# Side-chain replacements in a minibinder against a Rhizophagus HTH myb-type protein

The target was an HTH myb-type domain-containing protein from Rhizophagus.

Target sequence: MKKIERRNNINKTINSDDKKIIINYMKEWNKRGKNPKNPFVQLSKQLKNRYEPKAICNYWWNMLDPHLDHEPFTRDEKEYIYKWVENHQKSNGGNIQWKFLQPEIEKEFGKFRSLNGLKNIWNVKKRQLERTIKDEESKN

Starting binder: QSFREWAREQARKYVEGYMAYYERRYGRGEDYDAVYRRLEKALSRAAKKAKDPKELYRLFDEVIDALDQ

Structure prediction before any mutation:
Amino acid sequence: MKKIERRNNINKTINSDDKKIIINYMKEWNKRGKNPKNPFVQLSKQLKNRYEPKAICNYWWNMLDPHLDHEPFTRDEKEYIYKWVENHQKSNGGNIQWKFLQPEIEKEFGKFRSLNGLKNIWNVKKRQLERTIKDEESKN
Amino acid sequence: QSFREWAREQARKYVEGYMAYYERRYGRGEDYDAVYRRLEKALSRAAKKAKDPKELYRLFDEVIDALDQ
């Protein structure tokens, strides 16, 4: 059984008109004092349900929010993330709540980083560690 | 420190962490206190129910996912 997906990646499929609609709606939402509480449900309806509310939500907070810093992560930020994850895993039994790191790293470095950006820094490090372990095991 | 005491501490940390995330995105709008109370109550119930850390974090993640609706 194979799901028909991958085309639900809003970042790759969205046209420029729909992107403008999202940006304009969110600007007005901020001006209105952030009402309604869940803007992405209303935004999905305005876009004729071409995209699920959660997909629009993730797109806005990971890509479109003008507060996002899109520059490469610095070495100091990366080391902070590694240390934070190690401490978090010791405390939380292995699950990583990236929502908690986002405000902490902004407080530490003054940069608002996306959740996906944070996850990617760790995923790259994790893959490097896994390759190192596998290489050591294969020498036996 | 007992598992139950540790679980309650984790619940408190989750409330603080999520509400910092929530405030950053949505501010202290009209429903901030309602979200705080709903989260605190749900995580407290999960902390009383869970038998081990794996179940605790699974239940906590379910609570967080429900709030993201």

All structures and binding changes described here were predicted by a computational model, not measured.

1. Y57D replaced a tyrosine in the binder's third helix that packed against target Asn92 and Asn95 and hydrogen-bonded to the backbone of Ser91 and Asn92. The variant showed essentially unchanged predicted binding, so the starting design remained the incumbent, the best so far. Asp57 lay against target Gly94, while binder Asp61 gained contact with Asn95, perhaps offsetting the losses.

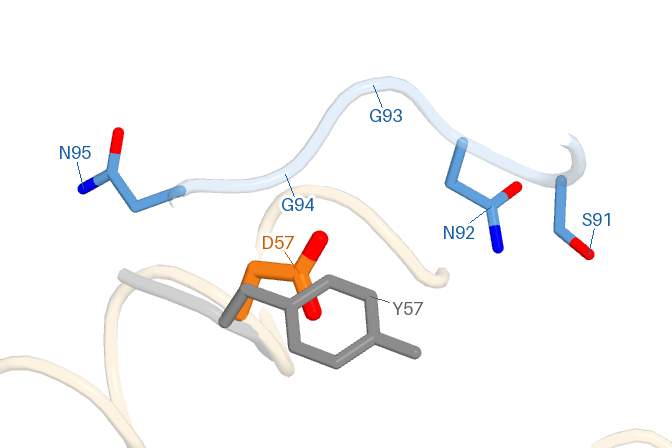
Y57D beside target Ser91 to Asn95, with the old side chain gray, the new one orange and target residues blue. Dashes in these pictures mark polar contacts in a single prediction; the text goes by what most predictions agree on, which may be fewer bonds.

2. R25W changed a first-helix arginine that packed on target Trp61 and made a backbone hydrogen bond to Lys34. The variant was predicted to be far less able to bind and was dropped. It could not be placed reliably on the target. A rigid indole may fit poorly where a slender, flexible cation had lain.

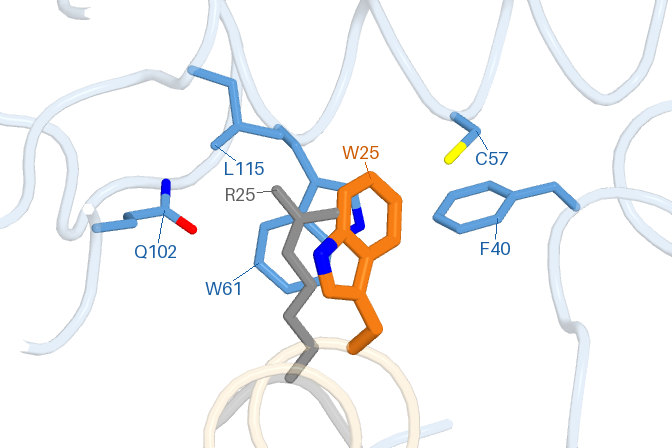
R25W with target Phe40, Trp61, Gln102 and Leu115.

3. Y26M exchanged a tyrosine at the end of the first helix that rested on target Trp29 and Trp61. The replacement was predicted to benefit binding, and the variant became the incumbent. Met26 kept only the Trp29 contact. Its flexible, nonpolar chain may have settled against that ring more comfortably.

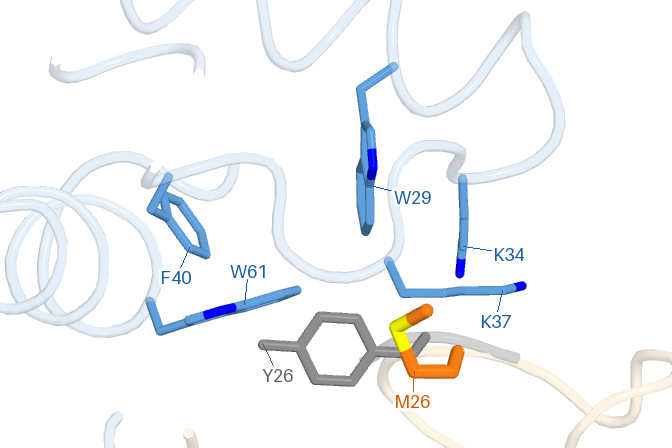
Y26M with target Trp29, Lys34, Lys37 and Trp61.

4. R24W removed a first-helix arginine that formed a salt bridge with target Glu106 and packed on Phe112. Predicted binding fell sharply, and the incumbent stayed. No dependable binding pose emerged. Tryptophan offers packing surface but no positive charge, which probably left Glu106 without a partner.

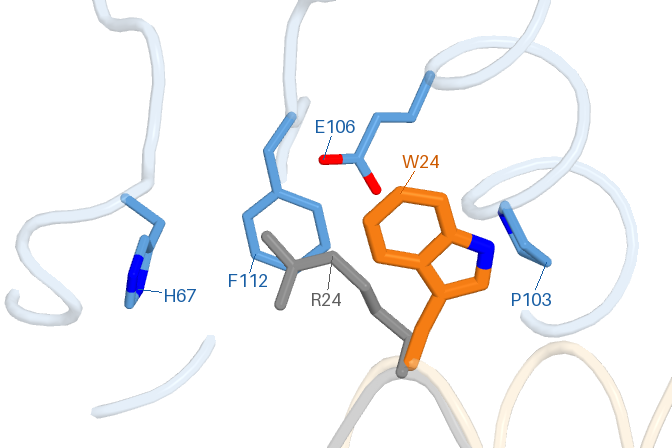
R24W, laid onto the earlier pose, near target Pro103, Glu106 and Phe112.

5. K54R+I64V altered two third-helix residues: Lys54 grazed target Asn92, and Ile64 packed on Lys99. In the model, the pair left the binder much worse at binding and was discarded. Arg54 made no lasting contact, and Val64 only brushed Lys99. The hydrogen bond to target Gln97 passed from binder Asp61 to Tyr14. Thinner packing on Lys99 may have contributed, but neither replacement was tested alone.

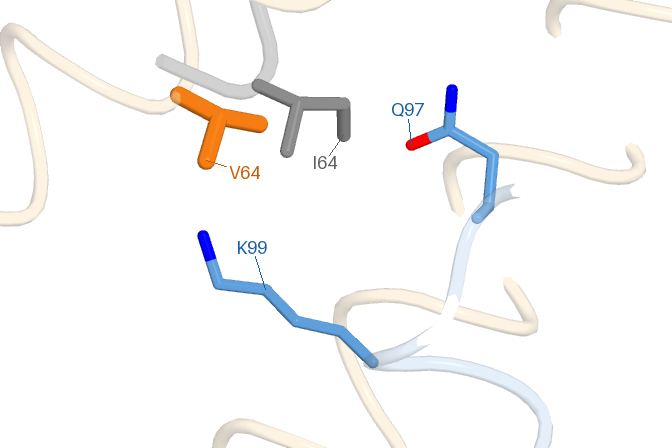
I64V with target Gln97 and Lys99.

6. R24N+Q69R replaced the arginine paired with target Glu106 and the binder's terminal glutamine, which made a backbone hydrogen bond to target Asn38. The variant showed greatly reduced predicted binding and was not kept. Its position on the target was uncertain. Short, neutral asparagine cannot form the salt bridge, a plausible cause, although Q69R may also have mattered.

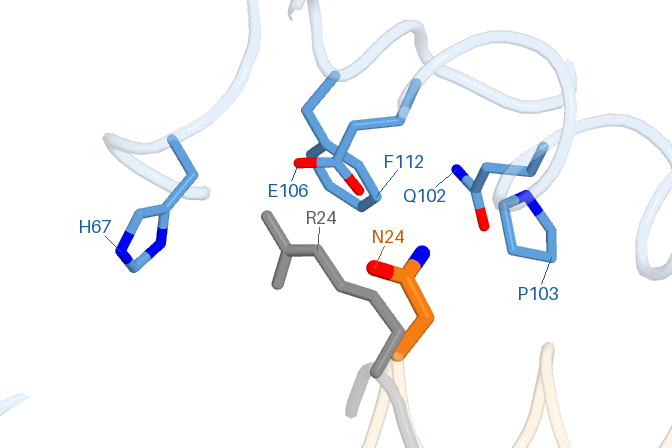
R24N, laid onto the earlier pose, near target Gln102, Glu106 and Phe112.

7. Q10V+Y57F changed a first-helix glutamine with no stable target contact and the tyrosine that, in the incumbent, lay against target Gly94. The variant was predicted to be better able to bind and became the incumbent, with Y26M retained. Phe57 packed on target Ser91 and Asn92, while Val10 stayed out of contact. Losing the hydroxyl may have let the ring sit better on this stretch, or valine may have acted within the binder; the two effects were not separated.

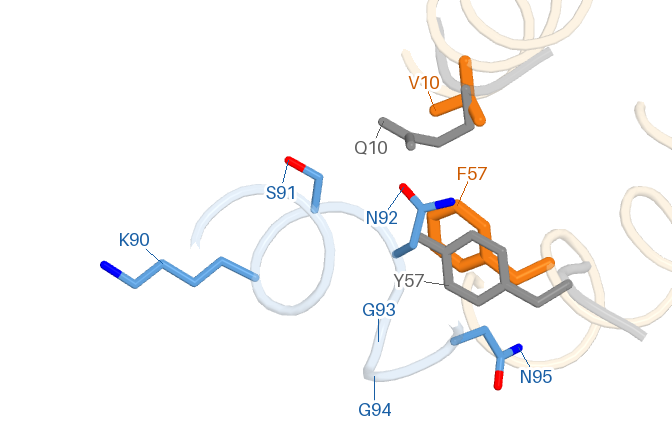
Y57F and Q10V with target Lys90 to Asn95.

8. R25Y returned to the arginine that contacted target Trp61 and Lys34. The replacement was predicted to be highly detrimental and was rejected. As with tryptophan, the model found no convincing pose. An aromatic ring apparently could not stand in for arginine's charge, reach or flexibility.

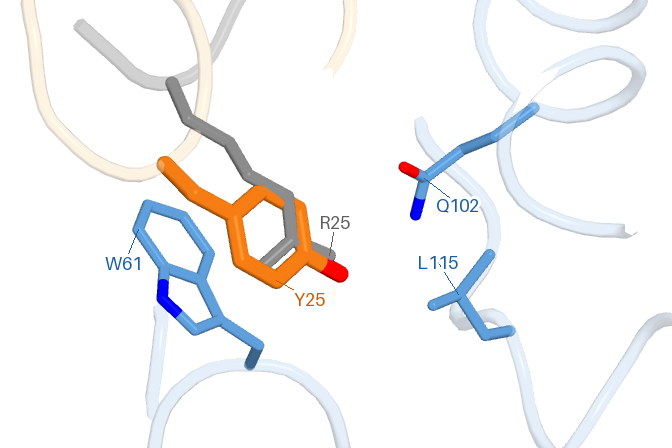
R25Y with target Trp61, Gln102 and Leu115.

9. Y21R+R24E replaced a first-helix tyrosine packed on target Lys99 and the arginine bridging to Glu106. Computed binding dropped steeply, leaving the incumbent in place. The complex had no trustworthy arrangement. Each replacement would put like charges together, Arg21 near Lys99 and Glu24 near Glu106, so either could have been responsible.

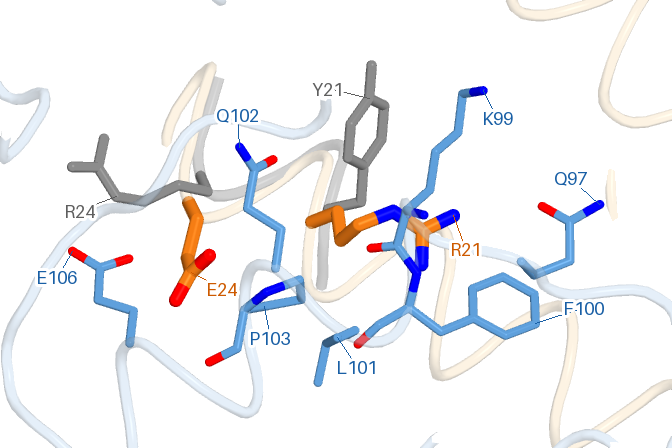
Y21R and R24E, laid onto the earlier pose, near target Lys99, Pro103 and Glu106.

10. Y21K+F57Y changed the tyrosine on target Lys99 and restored the hydroxyl to the ring packed on Ser91 and Asn92. The modelled binder became far worse at binding, and the pair was set aside. No reliable pose was obtained. Because earlier designs had accommodated Tyr57, Lys21 was the likelier cause.

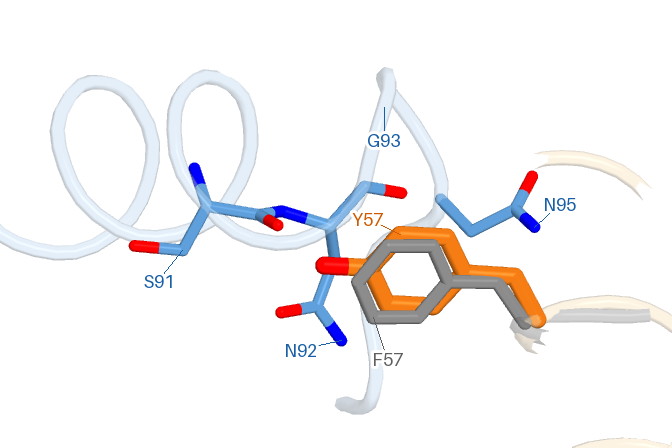
F57Y, laid onto the earlier pose, near target Ser91, Asn92, Gly93 and Asn95.

11. M26A shortened the methionine, which by then packed on target Trp29 and Lys37. The variant showed reduced predicted binding, so Met26 stayed. Ala26 lost both contacts and merely skimmed target Lys34. A methyl group was probably too short to cover the patch that tyrosine and methionine had reached.

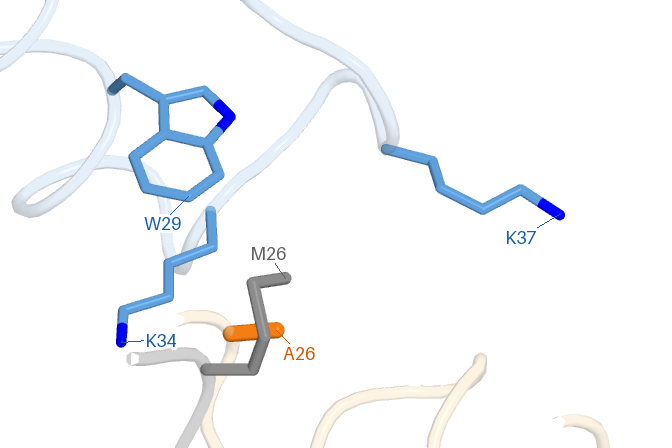
M26A with target Trp29, Lys34 and Lys37.

12. Y21K, this time alone, replaced the ring lying on target Lys99. The variant was predicted to be much less able to bind and was dropped. It too lacked a credible pose, showing that F57Y was not needed for the loss in variant 10. A ring can pack along lysine's hydrocarbon chain, whereas a second lysine offers less surface and may repel it.

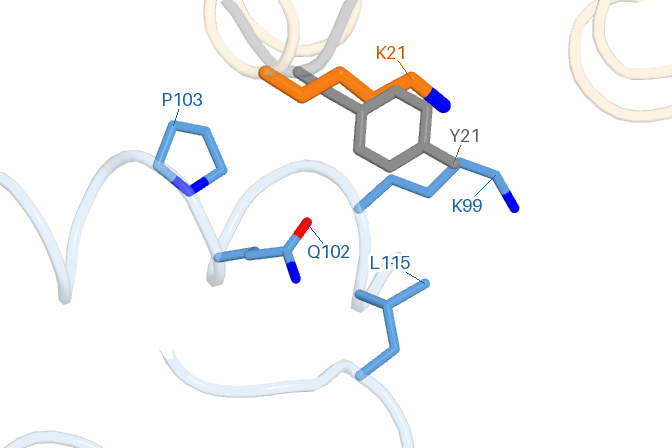
Y21K, laid onto the earlier pose, near target Lys99, Gln102 and Pro103.

13. A20R enlarged a first-helix alanine that packed on target Pro103. The replacement was about neutral for predicted binding and was not carried forward. Arg20 kept the proline contact, and binder Phe57 gained one with target Gly93. The site seemed to have room for a long side chain but no partner for its charge.

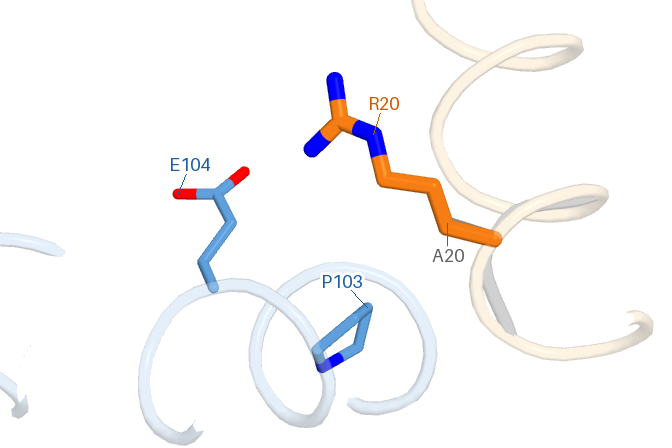
A20R with target Pro103 and Glu104.

14. G17W added a side chain at a first-helix glycine that lightly touched target Lys99 and Phe100. Predicted binding declined, and the glycine was retained. Yet Trp17 packed on target His88 and Phe100, and binder Ile64 gained packing on Lys99. These added contacts did not explain the loss, though the bulky ring may have strained the surrounding fit.

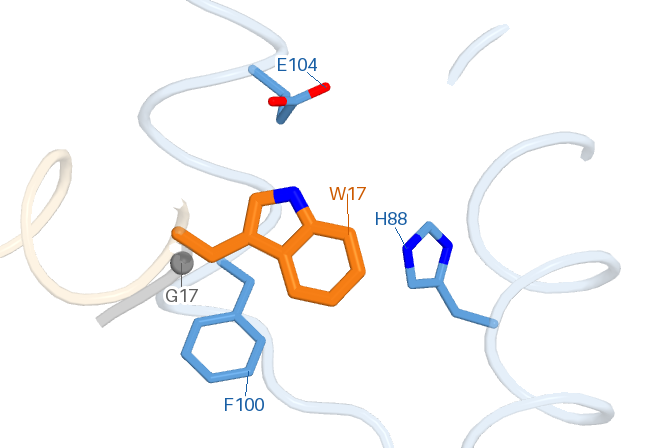
G17W with target His88, Phe100 and Glu104.

15. Y21I+I64M replaced the tyrosine on target Lys99 and the isoleucine that now only grazed Gln97 and Lys99. In the model, binding became far worse, and the incumbent stood. The variant had no well-defined pose. Isoleucine adds no charge, so losing the ring may itself have been costly, although a contribution from I64M could not be excluded.

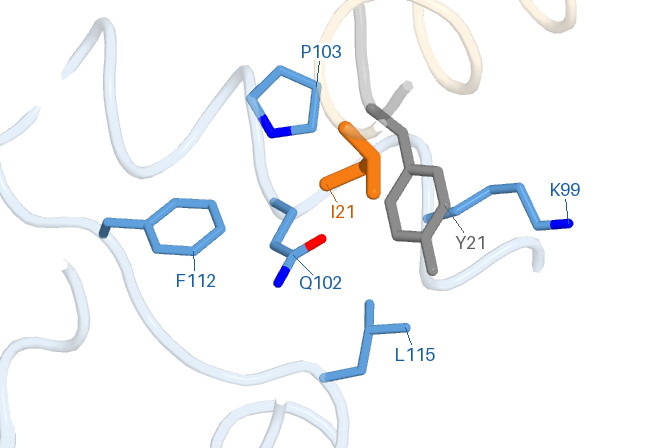
Y21I with target Lys99, Gln102, Pro103 and Phe112.

16. W6F+V35A trimmed a first-helix tryptophan that brushed target Ser91 and a second-helix valine with no persistent target contact. The variant showed improved predicted binding and became the incumbent. Neither new residue held a contact with the target. Elsewhere, binder Phe57 gained packing on Gly93 and Asp61 a hydrogen bond to the Asn95 backbone, while Asp68 lost packing on Lys99. The benefit was probably indirect, perhaps a small resettling of the helices, and could not be assigned to either replacement.

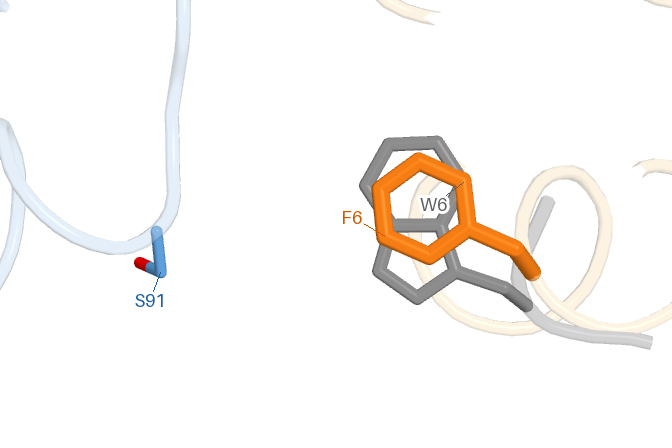
W6F with target Ser91.

17. G27F replaced the loop glycine after the first helix, which was in faint contact with target Lys34. The variant was predicted to be less able to bind and was rejected. Phe27 made no firmer contact. Binder Phe57, Ile64 and Asp68 gained packing, but Tyr14 lost its packing on target Gln97, Arg25 its backbone hydrogen bond to Lys34, and Asp61 its bond to Asn95. The turn may have depended on glycine's backbone freedom.

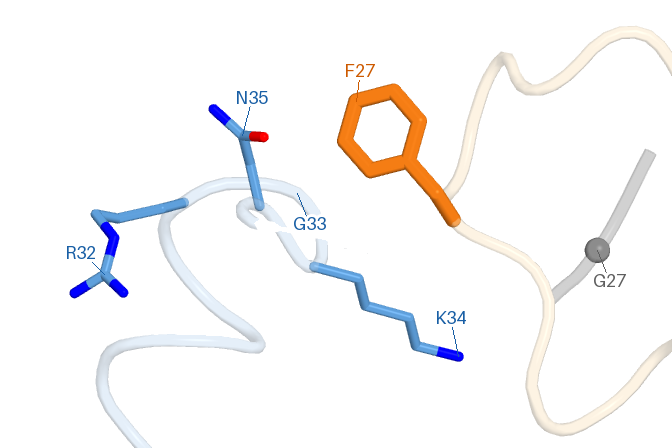
G27F, with the old binder laid onto the new pose, near target Arg32 to Asn35.

The best design was variant 16, carrying W6F+Q10V+Y26M+V35A+Y57F. Its interface was modelled with confidence, and its predicted binding was far better than that of the starting design.

Final binder: QSFREFAREVARKYVEGYMAYYERRMGRGEDYDAAYRRLEKALSRAAKKAKDPKELFRLFDEVIDALDQ

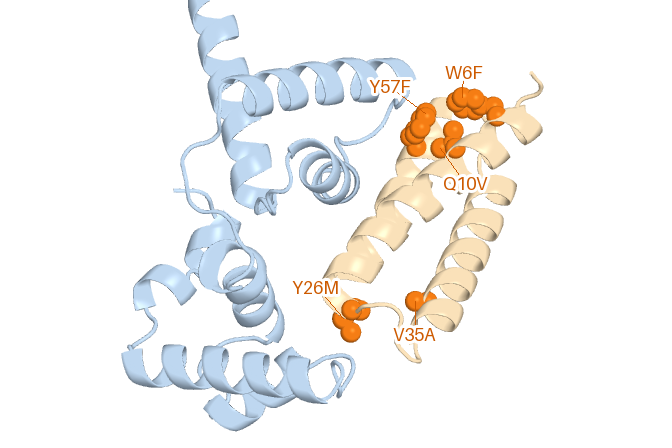
The final complex, with the target pale blue, the binder pale orange and side chains that differ from the start as orange spheres.

For this target, the predictions favored an interface centered on the binder's first helix: an aromatic ring at 21 against target Lys99, arginine at 24 for Glu106 and Phe112, and arginine at 25 for Trp61, Lys34 and Gln102. Every variant that altered one of these had far worse predicted binding. Position 26 suited a long, flexible, nonpolar side chain against target Trp29 and Lys37. Binder Tyr14 and Tyr18, never varied, added packing on Gln97, Phe100 and Lys99.

On the third helix, the best design placed phenylalanine at 57 against target Asn92 to Gly94, although that position tolerated other residues. It kept Asp61 for hydrogen bonds to Asn95 and Gln97, and Asp68 for a salt bridge with Lys99. The predictions argued against positive charge at 21, loss of the charge at 24, rings at 25, alanine at 26, and bulky aromatics in place of Gly17 or Gly27.